User: An isoleucine flanked by two lysines sits on a helix of my target, the glutaredoxin-like protein NrdH from Photobacterium. I want to compare variants of a 79-residue minibinder against it.

Target: MKRITLFTQKNCAHCKDAQQYMKIKGYPFRLVDIANPQGRKELSRTGARSVPVIKIGDSVLMGWNITKFEKLLHEND

Starting binder: NPENEKFTEAEKQEILRTVIRRVELLLRRARREGSSRREIREYRDRVRNHKELLAEGGLSDESARIIRDFAAELRRKLQ

The predicted pose of the binder on its target:
Amino acid sequence: MKRITLFTQKNCAHCKDAQQYMKIKGYPFRLVDIANPQGRKELSRTGARSVPVIKIGDSVLMGWNITKFEKLLHEND
Amino acid sequence: NPENEKFTEAEKQEILRTVIRRVELLLRRARREGSSRREIREYRDRVRNHKELLAEGGLSDESARIIRDFAAELRRKLQ
Repeated sequence: MKRITLFTQKNCAHCKDAQQYMKIKGYPFRLVDIANPQGRKELSRTGARSVPVIKIGDSVLMGWNITKFEKLLHEND
Repeated sequence: NPENEKFTEAEKQEILRTVIRRVELLLRRARREGSSRREIREYRDRVRNHKELLAEGGLSDESARIIRDFAAELRRKLQ
């Protein structure tokens, strides 16, 4: 399965939605809080300026969308 | 409109408990039938994850709809 990284911050409803979805589906993921300066720097390297952002292997999803997420997760299967 | 369906906190908790109960039943069946270690671990992880969601609270309405659909799928697997 492709590696999943979720970029998040406090008071982010769609970040919470994404996290809950990963738990519901049982998808392992790494959580990066952009309140941490290293986390913010890592986010900027994706080309994004705001959260949620989900990195799926080498792909970057800007904004939480289940359909787009599942498509990217299974791309080239 | 299904996309705008709202749930009370009590309803969210009941939906989560329903999934936990049904996955635990499937786990028990999988052990009895000699299912693979991977399948058993996957069921155990599902129980753990949904118990964490229950303890944390604050499930979104979107997540509640997904879990309710999953509960229905689990019901069919148990029949």

Reply: Every structure and every verdict on binding here comes from computation, not experiment. Each step tests a mutation on the incumbent, the best design so far.

User: What does p.Leu53Glu do in the binder's second helix?

Reply: It makes the design far less likely to bind, by the model. Leu53 rests against target Gln20 and Lys23, whereas the glutamate variant has no reliably predicted placement. A charge probably suits this position poorly. The start remains the incumbent.

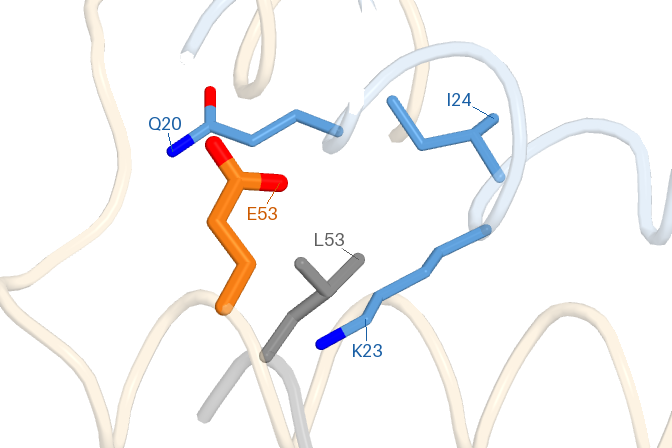
The p.Leu53Glu variant laid onto the earlier pose, with the old side chain gray, the new one orange and target Gln20, Lys23 and Ile24 blue. The close-ups each come from a single predicted structure, whose polar contacts are dashed; the text goes by what most predictions agree on, which may be fewer bonds.

User: And p.Glu52Asp, next door?

Reply: Predicted affinity is about the same, so the incumbent stays. Glu52 only grazes target Lys23, and the shorter aspartate makes no consistent contact, so there seems little to lose.

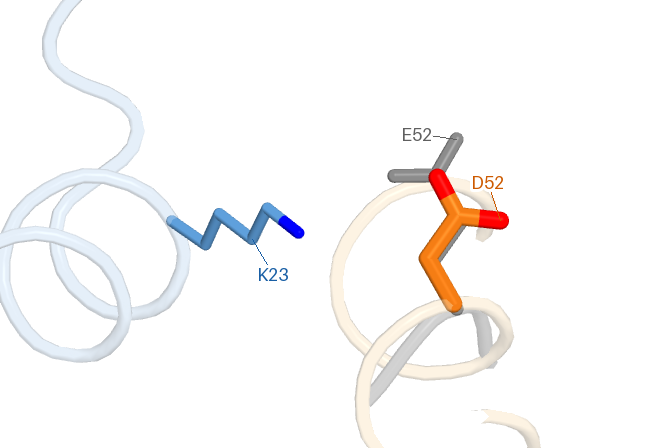
The p.Glu52Asp mutation beside target Lys23.

User: What about p.Ser63Leu in the third helix?

Reply: It is predicted to destabilize the complex greatly, and is dropped. Ser63 hydrogen-bonds to target Gln20; leucine cannot, and meets target Ile24 in a shifted pose. The backbone bonds from binder Gly58 and Ser60 to Gln20 disappear, as does the bond from binder Arg46 to Ile24.

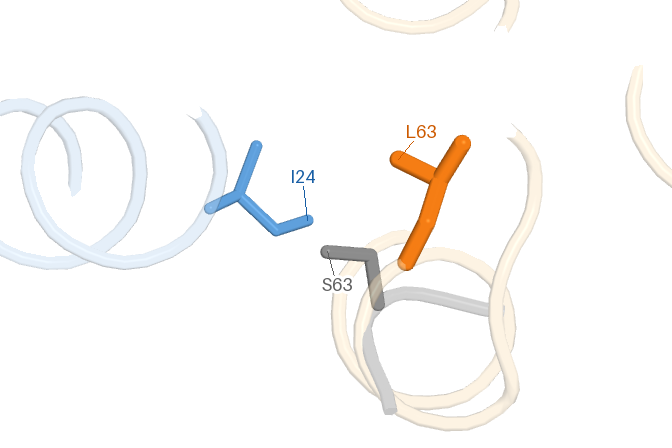
The p.Ser63Leu mutation near target Ile24, with the old binder laid onto the new pose.

User: How does p.Arg46Leu fare in the second helix?

Reply: Predicted affinity is higher, and this variant becomes the incumbent. Arginine's hydrogen bond to the backbone of target Ile24 gives way to light contact along target Lys23 through Gly26, while binder Ile66 gains contact with Ile24. Closer nonpolar packing may outweigh the lost bond.

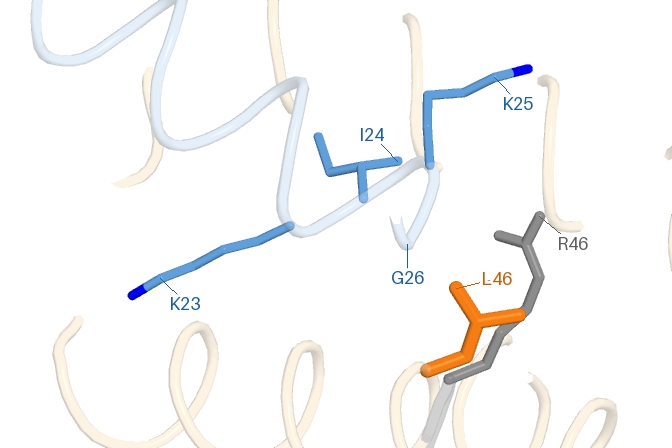
The p.Arg46Leu mutation alongside target Lys23, Ile24, Lys25 and Gly26.

User: Back at position 63, what does p.Ser63His give?

Reply: It is predicted to be tolerated, with no gain to carry forward. Histidine keeps the hydrogen bond to target Gln20 and also reaches target Asp17 and Ile24, though binder Gly58 and Ser60 lose their hydrogen bonds. Set beside leucine, this suggests that bonding to Gln20 matters more than small size.

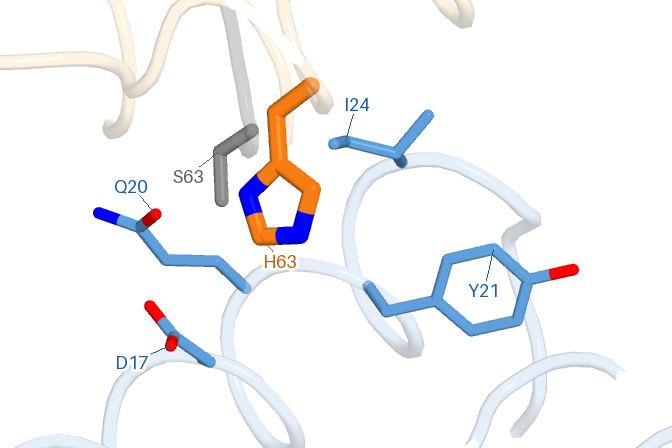
The p.Ser63His mutation among target Asp17, Gln20, Tyr21 and Ile24.

User: And p.Leu59Tyr, in the loop between those helices?

Reply: By the model, that design is less likely to bind, so leucine stays. Either residue only brushes target Gln20. Elsewhere, binder His50 and Glu73 gain polar contacts, but binder Glu52, Leu53 and Glu56 lose their interactions with target Lys23. The cost appears to be indirect.

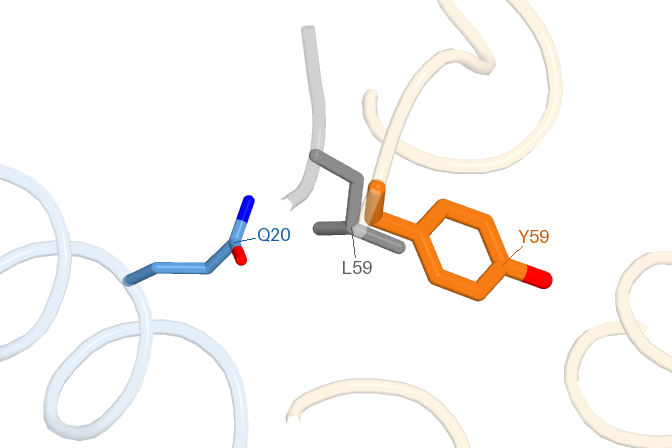
The p.Leu59Tyr mutation near target Gln20.

User: What happens with p.Ile66Val in the binder's third helix?

Reply: This step is predicted to stabilize the complex, and it is carried forward. Valine, one carbon smaller, still lies against target Tyr21 and Ile24. Binder Phe70 now reaches Ile24 and binder Glu62 hydrogen-bonds to target Trp64, although the loop's backbone bonds to target Gln20 are lost. Less bulk may let the helix settle closer.

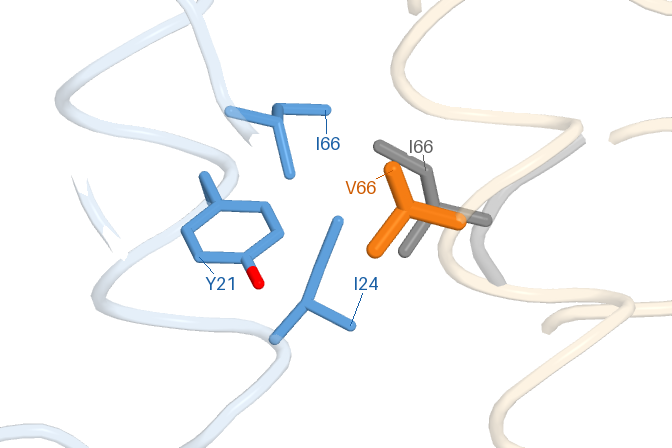
The binder's p.Ile66Val mutation facing target Tyr21, Ile24 and Ile66.

User: What about p.Asn49Ile in the second helix?

Reply: Predicted affinity is much lower, and the incumbent stands. Asn49 both touches target Lys23 and hydrogen-bonds to its backbone; isoleucine keeps only the touch. Binder Glu52, Leu53 and Ser60 also lose interactions, so the asparagine's bond plausibly helps align the wider interface.

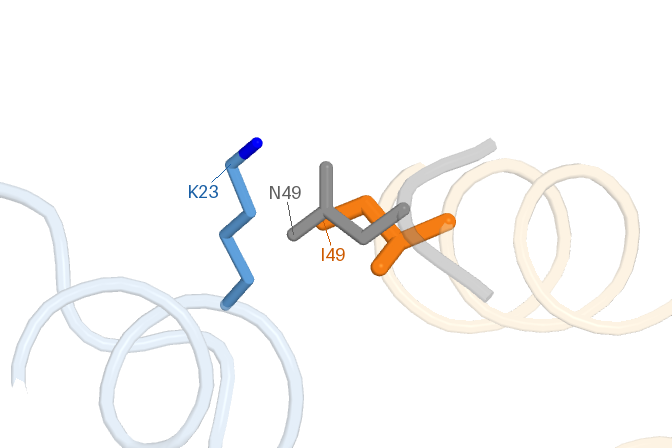
The p.Asn49Ile mutation against target Lys23.

User: How does p.Ile67Ala compare, in the third helix?

Reply: It is predicted to be advantageous, and it joins the incumbent. Alanine still contacts target Ile24, while binder Leu59 settles against target Gln20 and the Ser60 backbone regains its bond there. Trimming this side chain seems to give the loop a better approach.

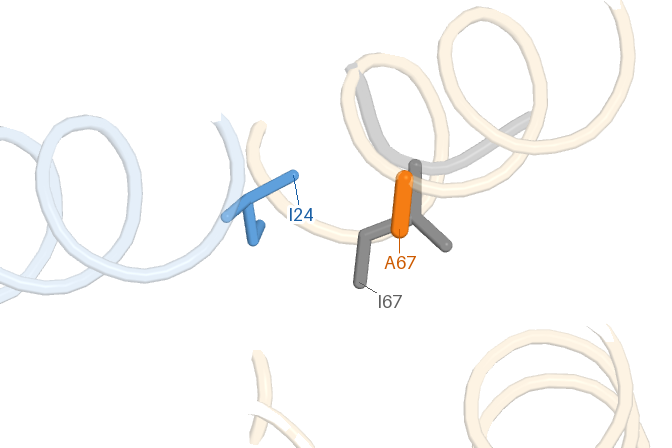
The p.Ile67Ala mutation beside target Ile24.

User: What does p.Glu56Tyr do in the second helix?

Reply: The model makes this variant much less likely to bind, and it is set aside. The salt bridge to target Lys23 goes, the binder shifts, and tyrosine lies against target Arg3. Binder Gly58 and Glu62 lose contact with target Lys16 and Asp17, respectively.

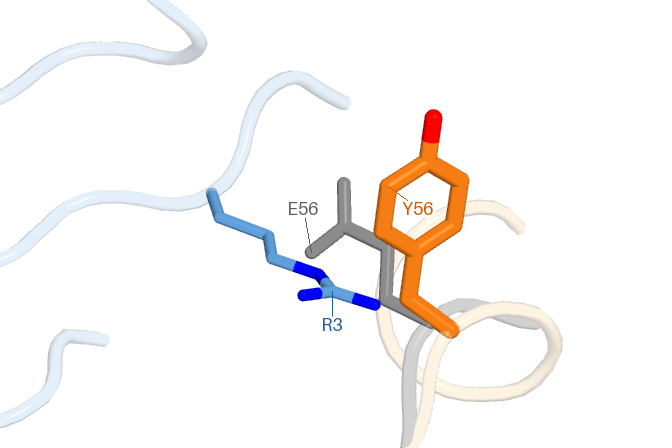
The p.Glu56Tyr mutation near target Arg3, with the old binder laid onto the new pose.

User: And p.Glu56Phe?

Reply: It is predicted to be severely damaging, so glutamate stays. Phenylalanine gives up the salt bridge without finding a lasting partner. The pose moves again, and binder Glu62 loses target Asp17 and Trp64. An aromatic ring here apparently disturbs how the binder sits.

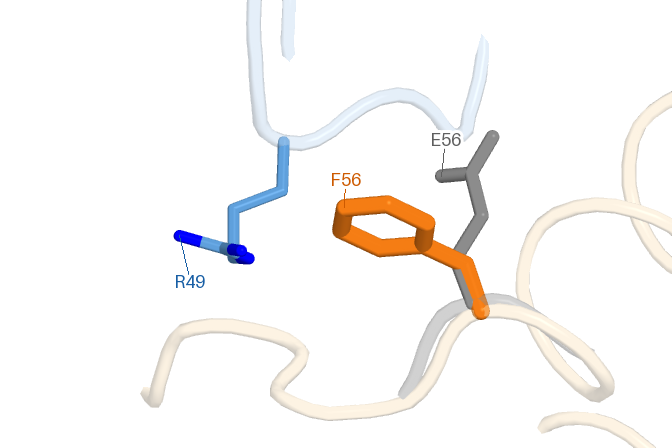
The p.Glu56Phe mutation and target Arg49, with the old binder laid onto the new pose.

User: What comes of p.Leu53Trp?

Reply: Predicted affinity is essentially unchanged, as is the incumbent. Leucine by now contacts target Lys23 and Ile24, and tryptophan covers both plus Gln20. Gains elsewhere, including contacts with target Lys25, may offset losses that include the binder's Glu56 salt bridge. The position seems to accept bulk better than negative charge.

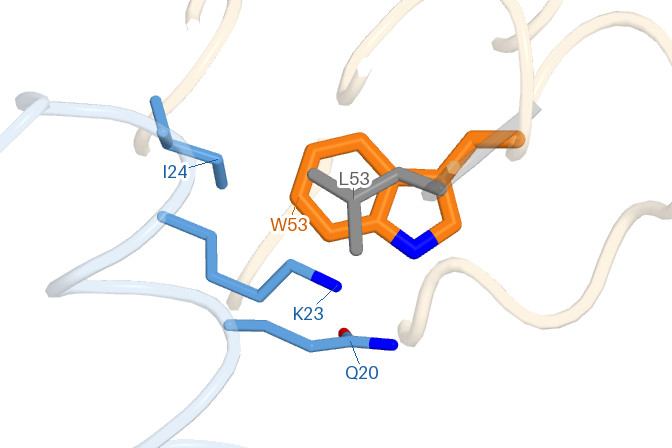
The p.Leu53Trp mutation over target Gln20, Lys23 and Ile24.

User: And p.Phe70Leu, in the third helix?

Reply: The design is about as likely to bind, by the model, and phenylalanine is retained. Both side chains lean on target Ile24, suggesting that this contact needs a nonpolar group but not necessarily a ring.

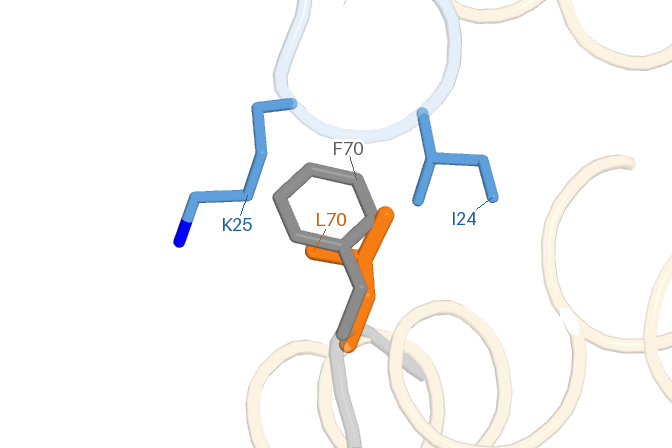
The p.Phe70Leu mutation by target Ile24 and Lys25.

User: In the loop, what is the effect of p.Ser60Glu?

Reply: It is predicted to destabilize the complex and is not kept. Glutamate gains a salt bridge to target Lys16 and preserves the backbone bond to target Gln20. However, it replaces serine's hydrogen bond to target Asp17 with a nearby like charge, which probably costs more than the bridge returns.

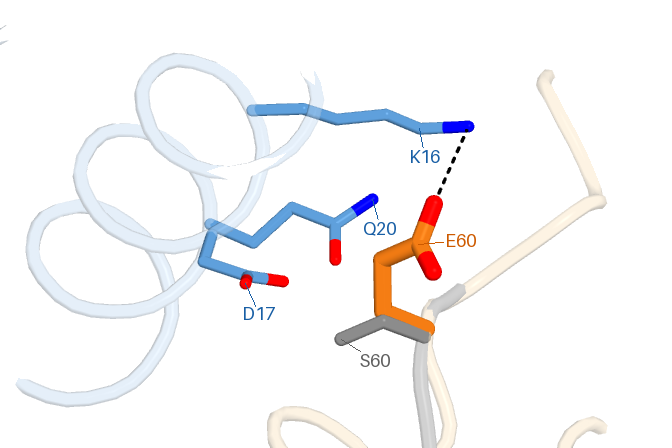
The p.Ser60Glu mutation among target Lys16, Asp17 and Gln20.

User: What about p.Ser60His?

Reply: This mutation is predicted to be tolerated, without displacing the incumbent. Histidine preserves the bonds to target Asp17 and Gln20 and adds contact with target Ala13 and Lys16, while binder Gly58 loses its bond to Lys16. That fits a preference for a hydrogen-bond donor facing Asp17.

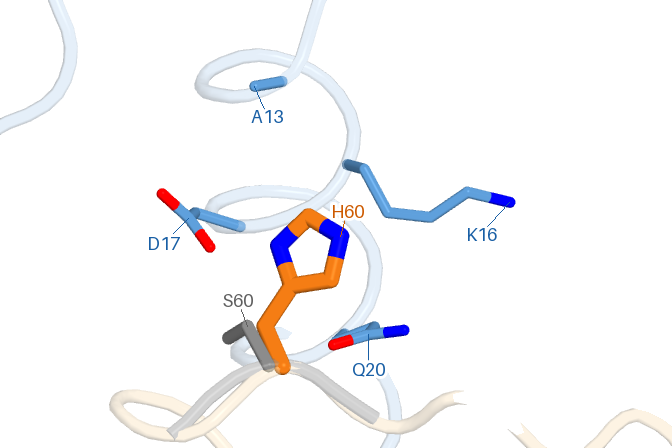
The p.Ser60His mutation with target Ala13, Lys16, Asp17 and Gln20.

User: How does p.Glu56Asp fare?

Reply: Predicted affinity holds level, and glutamate is kept. Aspartate scarcely reaches target Lys23, while binder Gly58 gains a backbone bond to target Gln20. The salt bridge therefore looks dispensable, and its loss alone is unlikely to explain the aromatic results.

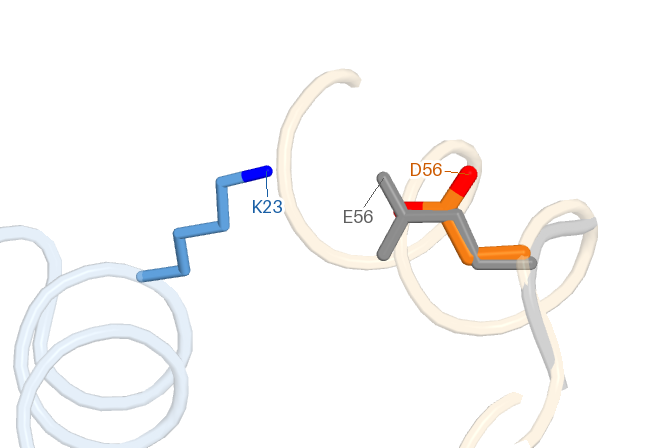
The p.Glu56Asp mutation near target Lys23.

User: Which design ranks highest, and what does this target want?

Reply: The incumbent carrying p.Arg46Leu, p.Ile66Val and p.Ile67Ala leads the series, with far higher predicted affinity than the start.

Its sequence: NPENEKFTEAEKQEILRTVIRRVELLLRRARREGSSRREIREYRDLVRNHKELLAEGGLSDESARVARDFAAELRRKLQ

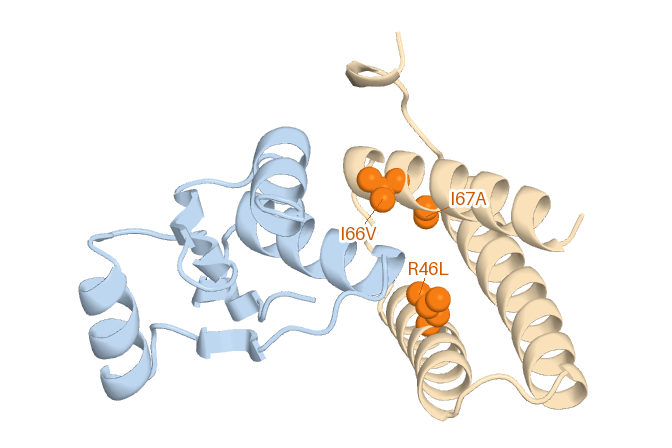
The whole final complex, with the target pale blue, the binder pale orange and side chains that differ from the start as orange spheres.

The predictions favor surrounding target Ile24 with binder His50 and nonpolar side chains: compact valine at 66 and alanine at 67, leucine or tryptophan at 53, and phenylalanine or leucine at 70. At 46, beside target Gly26, they prefer leucine to arginine.

Around that patch, they favor hydrogen bonds from binder Asn49 to the backbone of target Lys23, and from serine or histidine at 60 and 63 to target Asp17 and Gln20, respectively. Either acidic residue serves at 52 and 56, near Lys23. They disfavor glutamate at 53 or 60, aromatic rings at 56, tyrosine at 59, and nonpolar replacements that remove the hydrogen bonds at 49 and 63.